# Fitting a helical minibinder to a lipocalin-like domain

The target was a lipocalin-like domain-containing protein from Chitinophaga. Its site posed a problem of mixed chemistry: hydrophobic side chains lay among polar and charged ones on a set of strands, bordered by largely polar loops. A binder covering such a surface also displaces water from groups that need hydrogen-bond partners.

Target sequence: MRTLILLFAAALMGACSSRSDNNAPGSVPAGTWRVTHFSERGSDETGDFSGYVFTFAANGSATAVKATTSKTGSWSMSSNNTRFNIDFGAKTDANKPLGELTDDWVIISITNNEIKLTDDNTSSAEFLTFGKN

Starting binder: DEETERRIEEILERFEETMEILAKREEEALAYARSGKGSPKIVANYLSELGEFAFAALRNALEEIERLLQ

Structure prediction before any mutation:
Amino acid sequence: MRTLILLFAAALMGACSSRSDNNAPGSVPAGTWRVTHFSERGSDETGDFSGYVFTFAANGSATAVKATTSKTGSWSMSSNNTRFNIDFGAKTDANKPLGELTDDWVIISITNNEIKLTDDNTSSAEFLTFGKN
Amino acid sequence: DEETERRIEEILERFEETMEILAKREEEALAYARSGKGSPKIVANYLSELGEFAFAALRNALEEIERLLQ
């Protein structure tokens, strides 16, 4: 582990005390969601998802709706609660922007109001946050 | 008890794995900054995102442990 990030994390532990309403990992993300952050290597692409409303149904169905357009895909969570998997079809130019969400995302945190995800690809460095509507 | 200790170890292992991913990205961000090839805004956003997500991961791990110790 690189010492810079460890030192940063240790400093934050000593300097910060806040409470939040977290759900346990593995909770079904009920309600509707919007992308509040999407970036690749520091390049902010959040605006590509403007107007999309997402749902993650208990049966594993995911939907994305913008105006009169909708797309159905799937989602799942790994049994050890490390991955939040999303599939809206292939990552191709023809399937942008929704195809950009297709991945086995690493879970940073899931709360009642926020889903923070990142990929584990060292070259793409994607950060994805859903906020609850 | 032993089940609670095991669950804490799992939380810490996930946290460590997450921090390793972010540490590799920090190395890449710093190399990119030193190269002079990226715009200052993009480099600053990249480093800021790394800090935000590292803090979120730490907070999540601590909150999971706190719930186990209630």
């Amino acid at each position: 582990m690189r010492t810079l990030i460890l030192l940063f994390a240790a400093a934050l532990m000593g300097a910060c005390s806040s409470r939040s309403d977290n759900n346990a990992p593995g909770s079904v993300p009920a309600g509707t969601w919007r992308v509040t952050h999407f970036s690749e290597r520091g390049s902010d692409e959040t605006g590509d998802f403007s107007g999309y409303v997402f749902t993650f149904a208990a049966n594993g169905s995911a939907t994305a709706v913008k105006a009169t357009t909708s797309k159905t895909g799937s989602w799942s969570m790994s049994s050890n609660n490390t991955r939040f998997n999303i599939d809206f079809g292939a990552k191709t130019d023809a399937n942008k922007p929704l195809g950009e969400l297709t991945d086995d995302w690493v879970i940073i945190s899931i709360t009642n109001n926020e889903i923070k995800l990142t990929d584990d690809n060292t070259s793409s460095a994607e950060f994805l946050t859903f906020g609850k509507n | 008890d032993e089940e609670t200790e095991r669950r804490i170890e799992e939380i810490l292992e996930r946290f460590e794995e997450t921090m390793e991913i972010l540490a590799k990205r920090e190395e890449e961000a710093l190399a990119y900054a030193r190269s002079g090839k990226g715009s200052p805004k993009i480099v600053a956003n990249y480093l800021s995102e790394l800090g935000e997500f590292a803090f979120a991961a730490l907070r999540n791990a601590l909150e999971e442990i706190e719930r186990l110790l209630q």

All structures and effects described here were derived by comparing computed models, and none was measured. The binder had two helices, and each round changed the best design so far.

## The end of helix 2 and the central aromatic patch

Round 1 introduced E64D, which made the predicted interaction neither stronger nor weaker than in the starting design. Binder Glu64, late in helix 2, had rested on target Pro25, whereas the shorter aspartate only grazed Pro25 and Asn22. Elsewhere, binder Glu28 gained a salt bridge to target Arg41 and binder Arg67 a hydrogen bond to the target's Asn23 backbone, with no net benefit. The substitution was dropped.

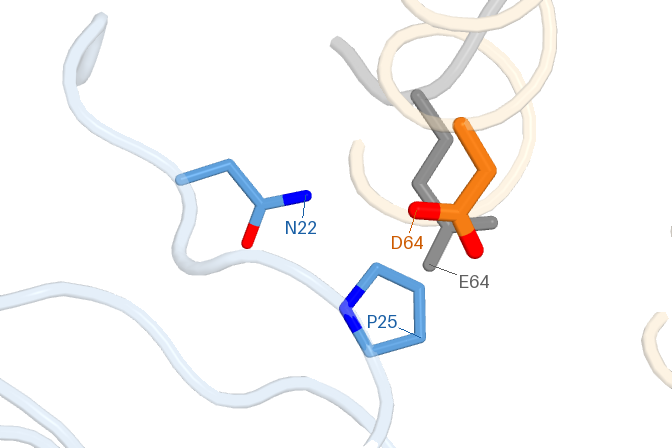
E64D near target Asn22 and Pro25, with the old side chain gray, the new one orange and target residues blue. Throughout, dashed lines are the polar contacts of just the one model drawn; the text counts only contacts that most of the models share.

In round 2, R25Y+F53Y was beneficial for predicted binding. On helix 1, binder Arg25 had hydrogen-bonded to target Thr118 and formed a salt bridge with Asp119. Tyrosine gave up the charge but hydrogen-bonded to both residues and to the backbone of Asp120 and Asn121, while packing against Asn121, Thr122, Ala125 and Phe127. On helix 2, binder Tyr53 kept the phenylalanine's contacts with target Ile108, Lys116 and Phe127 and added a hydrogen bond to Thr129. The Glu28 salt bridge to target Arg41 also appeared. Both tyrosines offered a ring and a hydroxyl to a mixed surface, though their shares of the gain could not be separated. Both were carried forward.

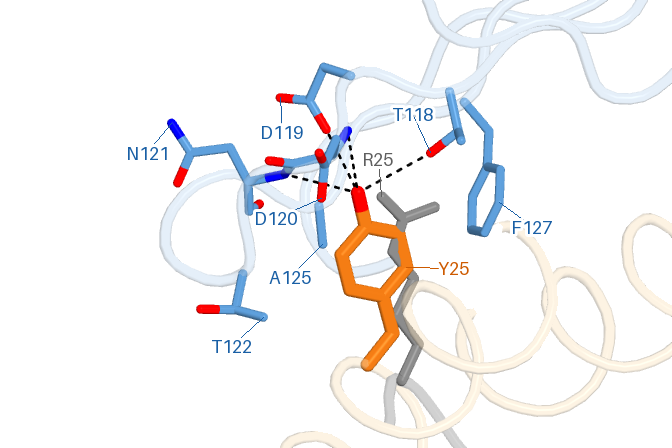
R25Y beside target Thr118, Asp119, Asp120, Asn121, Thr122, Ala125 and Phe127.

## The flanks of the patch

With A56L in round 3, the binder was expected to grip far more loosely than the best design so far. Ala56, on helix 2, had sat against target Lys116, and the leucine variant could not be placed reliably on the target. A larger side chain may simply not have fitted where the helix approached the strands. Alanine stayed.

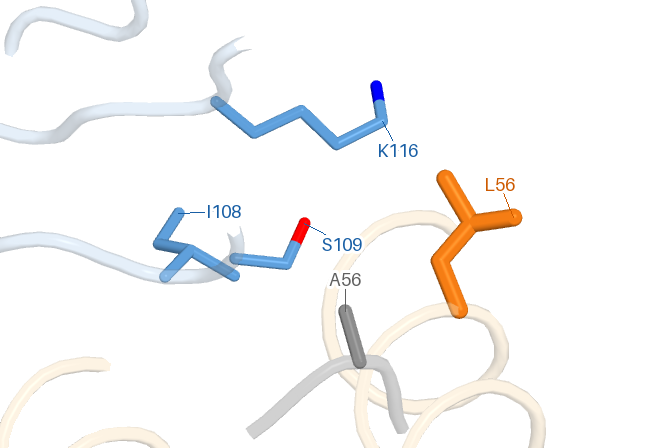
A56L near target Ile108, Ser109 and Lys116.

The E28F variant of round 4 bound much more loosely in the prediction. Glu28, on helix 1, had both leaned on target Arg41 and paired with its charge. Phenylalanine preserved only the packing, suggesting that a ring was a poor replacement for a carboxylate beside this arginine. Glutamate was retained.

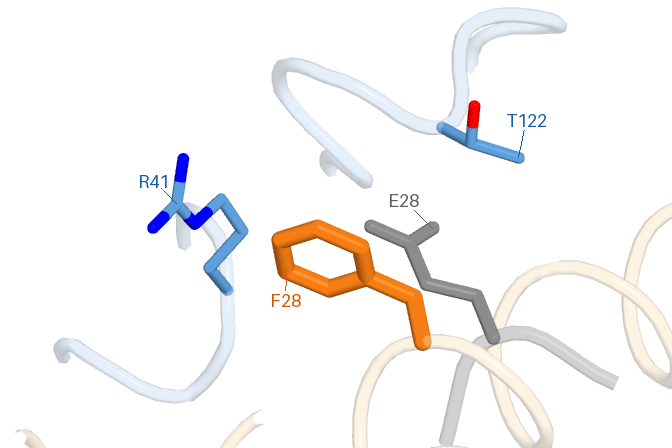
E28F beside target Arg41 and Thr122.

When round 5 introduced Y25T, predicted binding weakened. Threonine touched only target Ala125 and made none of the tyrosine's hydrogen bonds, probably because its hydroxyl sat too close to the helix to reach. The binder also shifted, and its Glu28 lost target Arg41. Tyr25 remained.

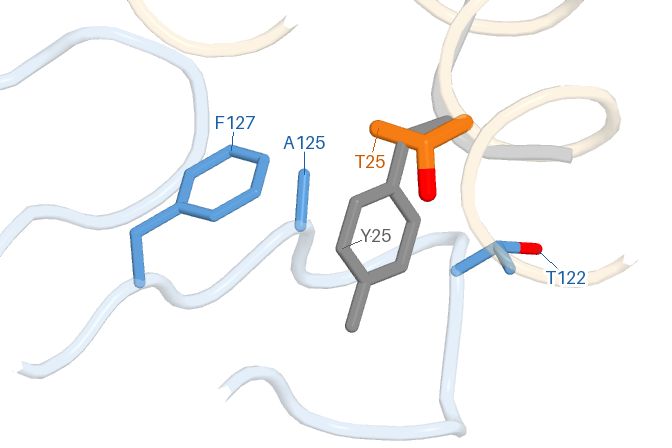
Y25T near target Thr122, Ala125 and Phe127, with the old binder overlaid on the new pose.

Relative to the best design so far, R14M+E26I in round 6 made the modelled interaction far weaker. Both positions were on helix 1, where Arg14 had packed against target Thr82 and Glu26 had only brushed target Arg2. The variant yielded no trustworthy binding arrangement. These modest contacts did not explain so large a loss, and neither substitution could be blamed alone. Both were discarded.

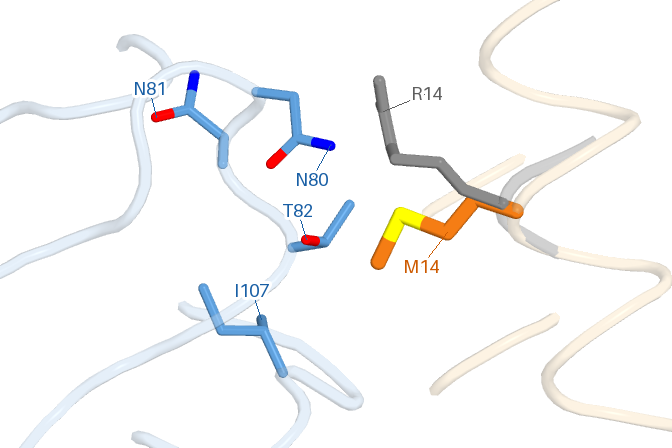
R14M near target Asn80, Asn81, Thr82 and Ile107, with the variant overlaid on the earlier pose.

## Along helix 2 and the acidic loop

In round 7, E66T was inconsequential for predicted binding. Near the end of helix 2, neither glutamate nor threonine held a steady contact with the target. The binder moved, but apparently had little at stake at this position, and the substitution was not kept.

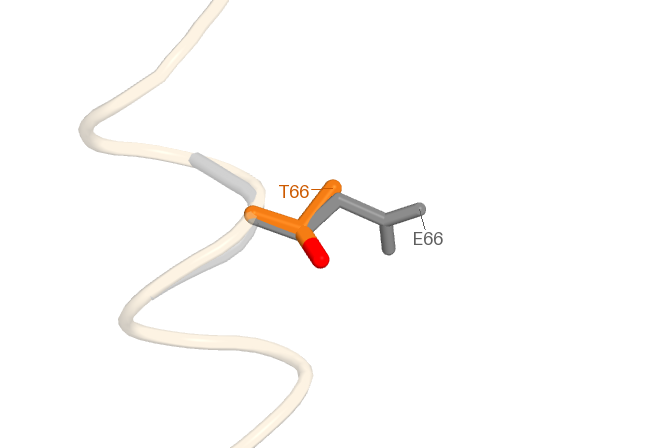
E66T, with the old binder overlaid on the new pose and no target residue close enough to draw.

Round 8 made Y53F+R67E, and the computed grip was looser than that of the best design so far. Binder Phe53 still packed against target Ile108, Lys116 and Phe127 but could not hydrogen-bond to Thr129. Binder position 67 went from skimming target Asn23 to skimming Asn22. The pose shifted, bringing new contacts with target Leu4 and Phe8. The missing hydroxyl was a plausible cause, although the accompanying charge reversal left that unproven. Neither substitution was kept.

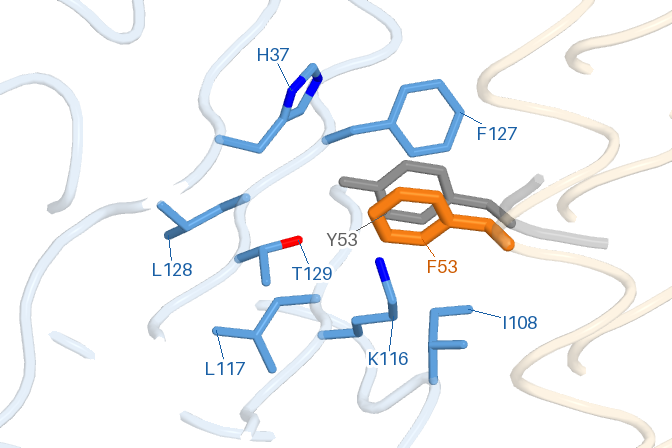
Y53F among target His37, Ile108, Lys116, Phe127 and Thr129.

With Y25H in round 9, the binder was predicted to bind about as before. Histidine kept hydrogen bonds to target Thr118 and Asp119 and packing against Ala125 and Phe127. Its backbone partner became Asp119 in place of Asp120 and Asn121, and binder Tyr32 took over from Glu28 in packing against target Arg41. A smaller polar ring thus seemed able to do much of the same work, but with no clear gain, tyrosine stayed.

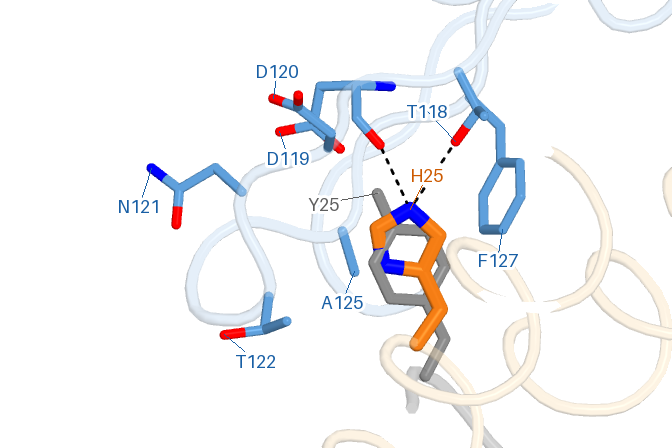
Y25H beside target Thr118, Asp119, Asp120, Asn121, Ala125 and Phe127.

Introducing E28Y+E66W in round 10 weakened predicted binding. Binder Tyr28 lay against target Arg41 without a salt bridge, while Trp66, like the glutamate it replaced, found no lasting contact. Together with E28F, this pointed to the lost charge pair as the likelier cause, though the contacts did not explain why the penalty was milder here. The pair was dropped.

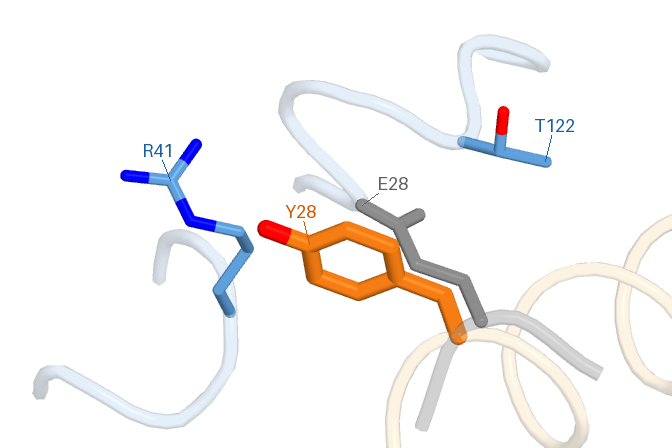
E28Y beside target Arg41 and Thr122.

In round 11, A57V made the computed interaction weaker than in the best design so far. Ala57, on helix 2, had hardly reached target Ile108, and valine packed against it. An added hydrophobic contact was therefore no guarantee of improvement. Crowding, or the lower helix propensity of a β-branched residue, may have outweighed it. Alanine was retained.

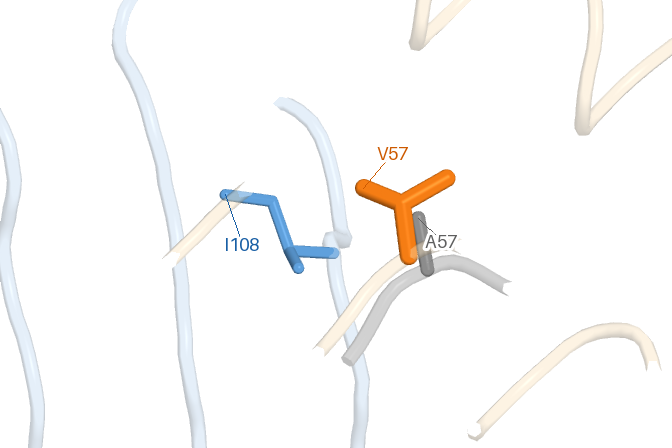
A57V next to target Ile108.

Round 12 tested Y25I, which was harmful to predicted binding. Isoleucine covered target Thr122, Ala125 and Phe127 but offered no hydrogen bonds to Thr118 or the acidic loop that followed it. Binder Glu28 also lost its hold on target Arg41. Hydrophobic bulk alone appeared insufficient, and the substitution was set aside.

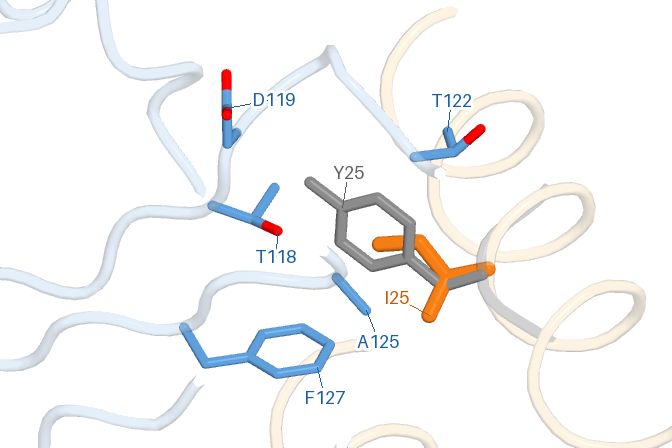
Y25I near target Thr118, Asp119, Thr122, Ala125 and Phe127, with the old binder overlaid on the new pose.

Once Y25F was made in round 13, the modelled grip was looser than that of the best design so far. Phenylalanine packed against the same target residues as tyrosine, but the hydrogen bonds disappeared and the pose shifted. Because only the hydroxyl had been removed, this was the cleanest evidence that polar contacts mattered here, in agreement with histidine's ability to stand in. Tyr25 was kept.

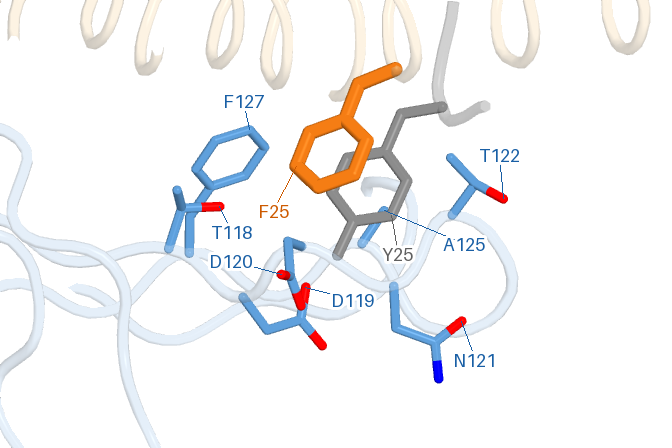
Y25F beside target Thr118, Asp119, Asp120, Asn121, Thr122, Ala125 and Phe127.

The I21R+Y25E variant of round 14 was predicted to bind far more loosely. Binder Ile21, on helix 1, had packed against target Val106 and Asp120, a turn away from Tyr25. With both replaced, no dependable pose emerged. Glutamate may have been repelled by target Asp119 and Asp120, and arginine may have suited Val106 poorly, but the two effects could not be separated. Neither substitution was carried forward.

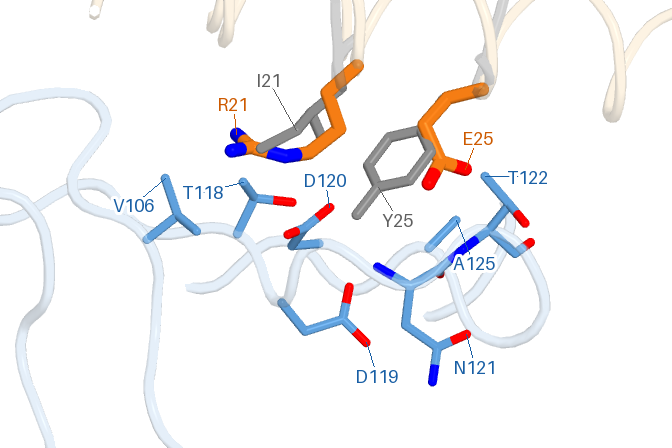
Y25E and I21R near target Val106, Thr118, Asp119 and Asp120, with the variant overlaid on the earlier pose.

## Around target His37, Arg41 and Thr122

When T18M+E49L was introduced in round 15, predicted binding weakened sharply. On helix 1, Met18 packed against target Ile108, which threonine had only grazed. On helix 2, Leu49 kept the glutamate's packing against target His37 and Phe127 but lost its hydrogen bonds to His37 and Ser39. Contacts also rearranged nearby, with binder Leu22 leaving target Phe127 and binder Tyr46 reaching it. Covering polar groups with leucine may have been costly, though methionine could have contributed. Both were dropped.

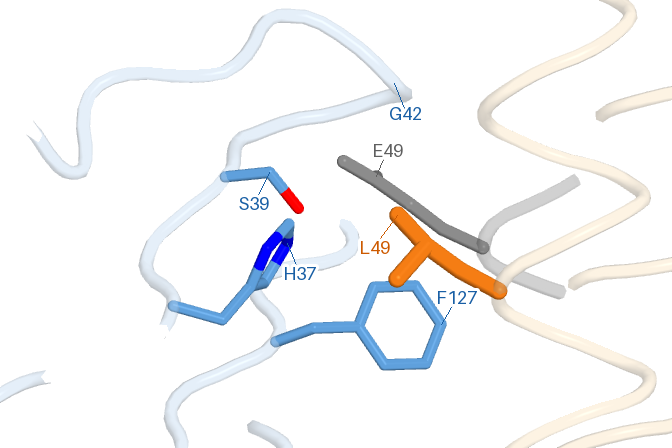
E49L near target His37, Ser39, Gly42 and Phe127.

Relative to the best design so far, E49D in round 16 made the predicted interaction stronger. Aspartate preserved the hydrogen bonds to target His37 and Ser39 and the contact with Phe127. It no longer packed against His37, which binder Tyr53 now did. The shorter, less flexible side chain may have held the same polar partners at a lower cost while making room for the ring. Asp49 was carried forward.

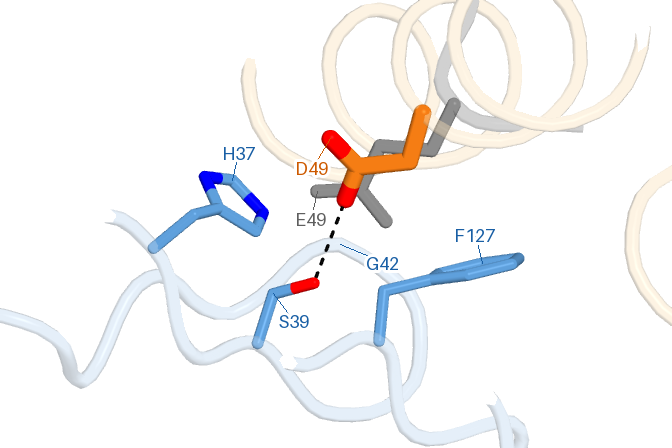
E49D near target His37, Ser39, Gly42 and Phe127.

In round 17, K24R made little difference to predicted binding. On helix 1, arginine kept the lysine's contact with target Thr122 and added a salt bridge to Asp120. Such a pair can be worth little when water competes for both charges, which may have been the case here. Lysine stayed.

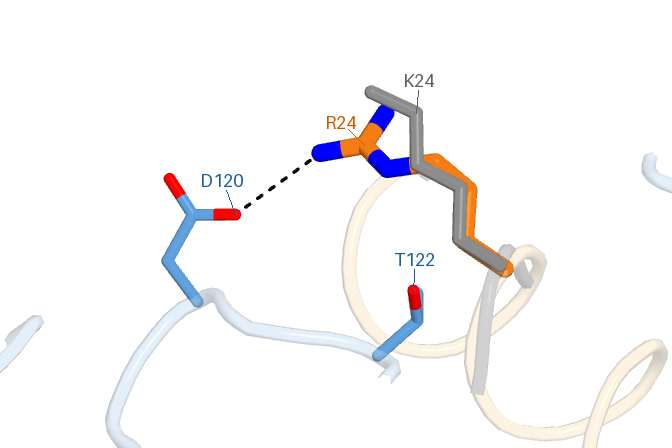
K24R beside target Asp120 and Thr122.

With Y46W in round 18, the binder was expected to grip more tightly than the best design so far. On helix 2, tryptophan packed against the same target residues as tyrosine: Arg41, Gly42 and Ala125. Binder Glu28 moved its packing from target Arg41 to Thr122 while keeping its salt bridge. The broader ring may have covered these loops more completely, although the unchanged partners left that uncertain. Trp46 was kept.

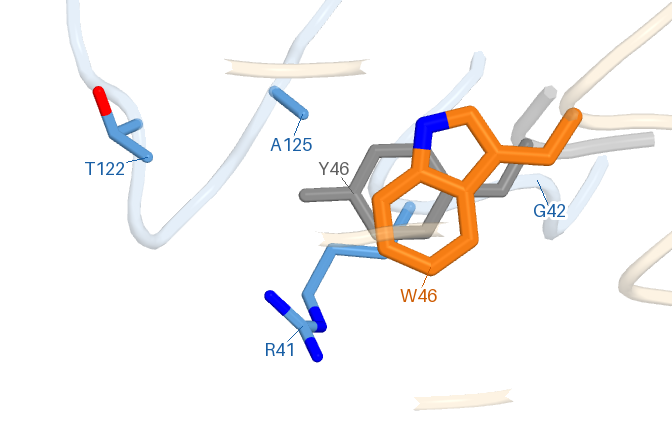
Y46W beside target Arg41, Gly42, Thr122 and Ala125.

## What the target wanted from a binder

The best design overall carried R25Y+Y46W+E49D+F53Y. It was predicted to bind far better than the starting design, and its interface was modelled with confidence.

Final binder: DEETERRIEEILERFEETMEILAKYEEEALAYARSGKGSPKIVANWLSDLGEYAFAALRNALEEIERLLQ

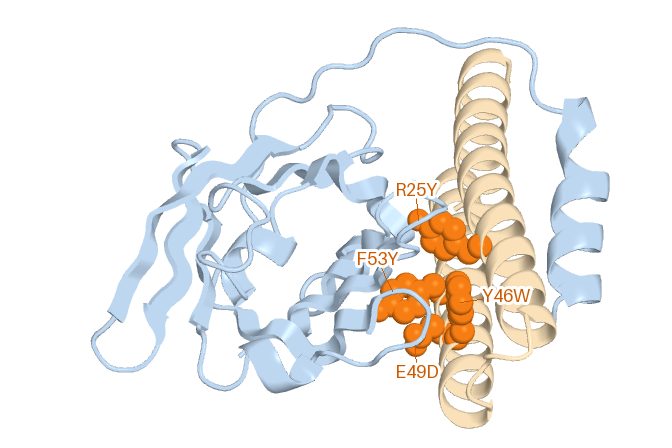
The final complex, with the target pale blue, the binder pale orange and the side chains that differ from the start as orange spheres.

The predictions favored an interface centered on target Phe127, surrounded by binder Leu22, Tyr25, Asp49, Leu50 and Tyr53, with polar groups meeting the target's own. Binder position 25 did best with a ring able to hydrogen-bond to target Thr118 and Asp119, either tyrosine or histidine. Position 49 favored a short carboxylate facing target His37 and Ser39, position 46 a broad aromatic against Arg41 and Gly42, and position 28 a glutamate paired with Arg41. Tyrosine at 53, reaching target Thr129, was supported only by paired substitutions, as was keeping binder Arg14, Ile21 and Glu26.

The predictions argued against enlarging binder Ala56 or Ala57, placing nonpolar or short side chains at 25, and trading the charge at 28 for a ring. Leucine at 49 was also suspect. Single substitutions at 24, 64 and 66 brought no clear predicted gain, even where they added a salt bridge.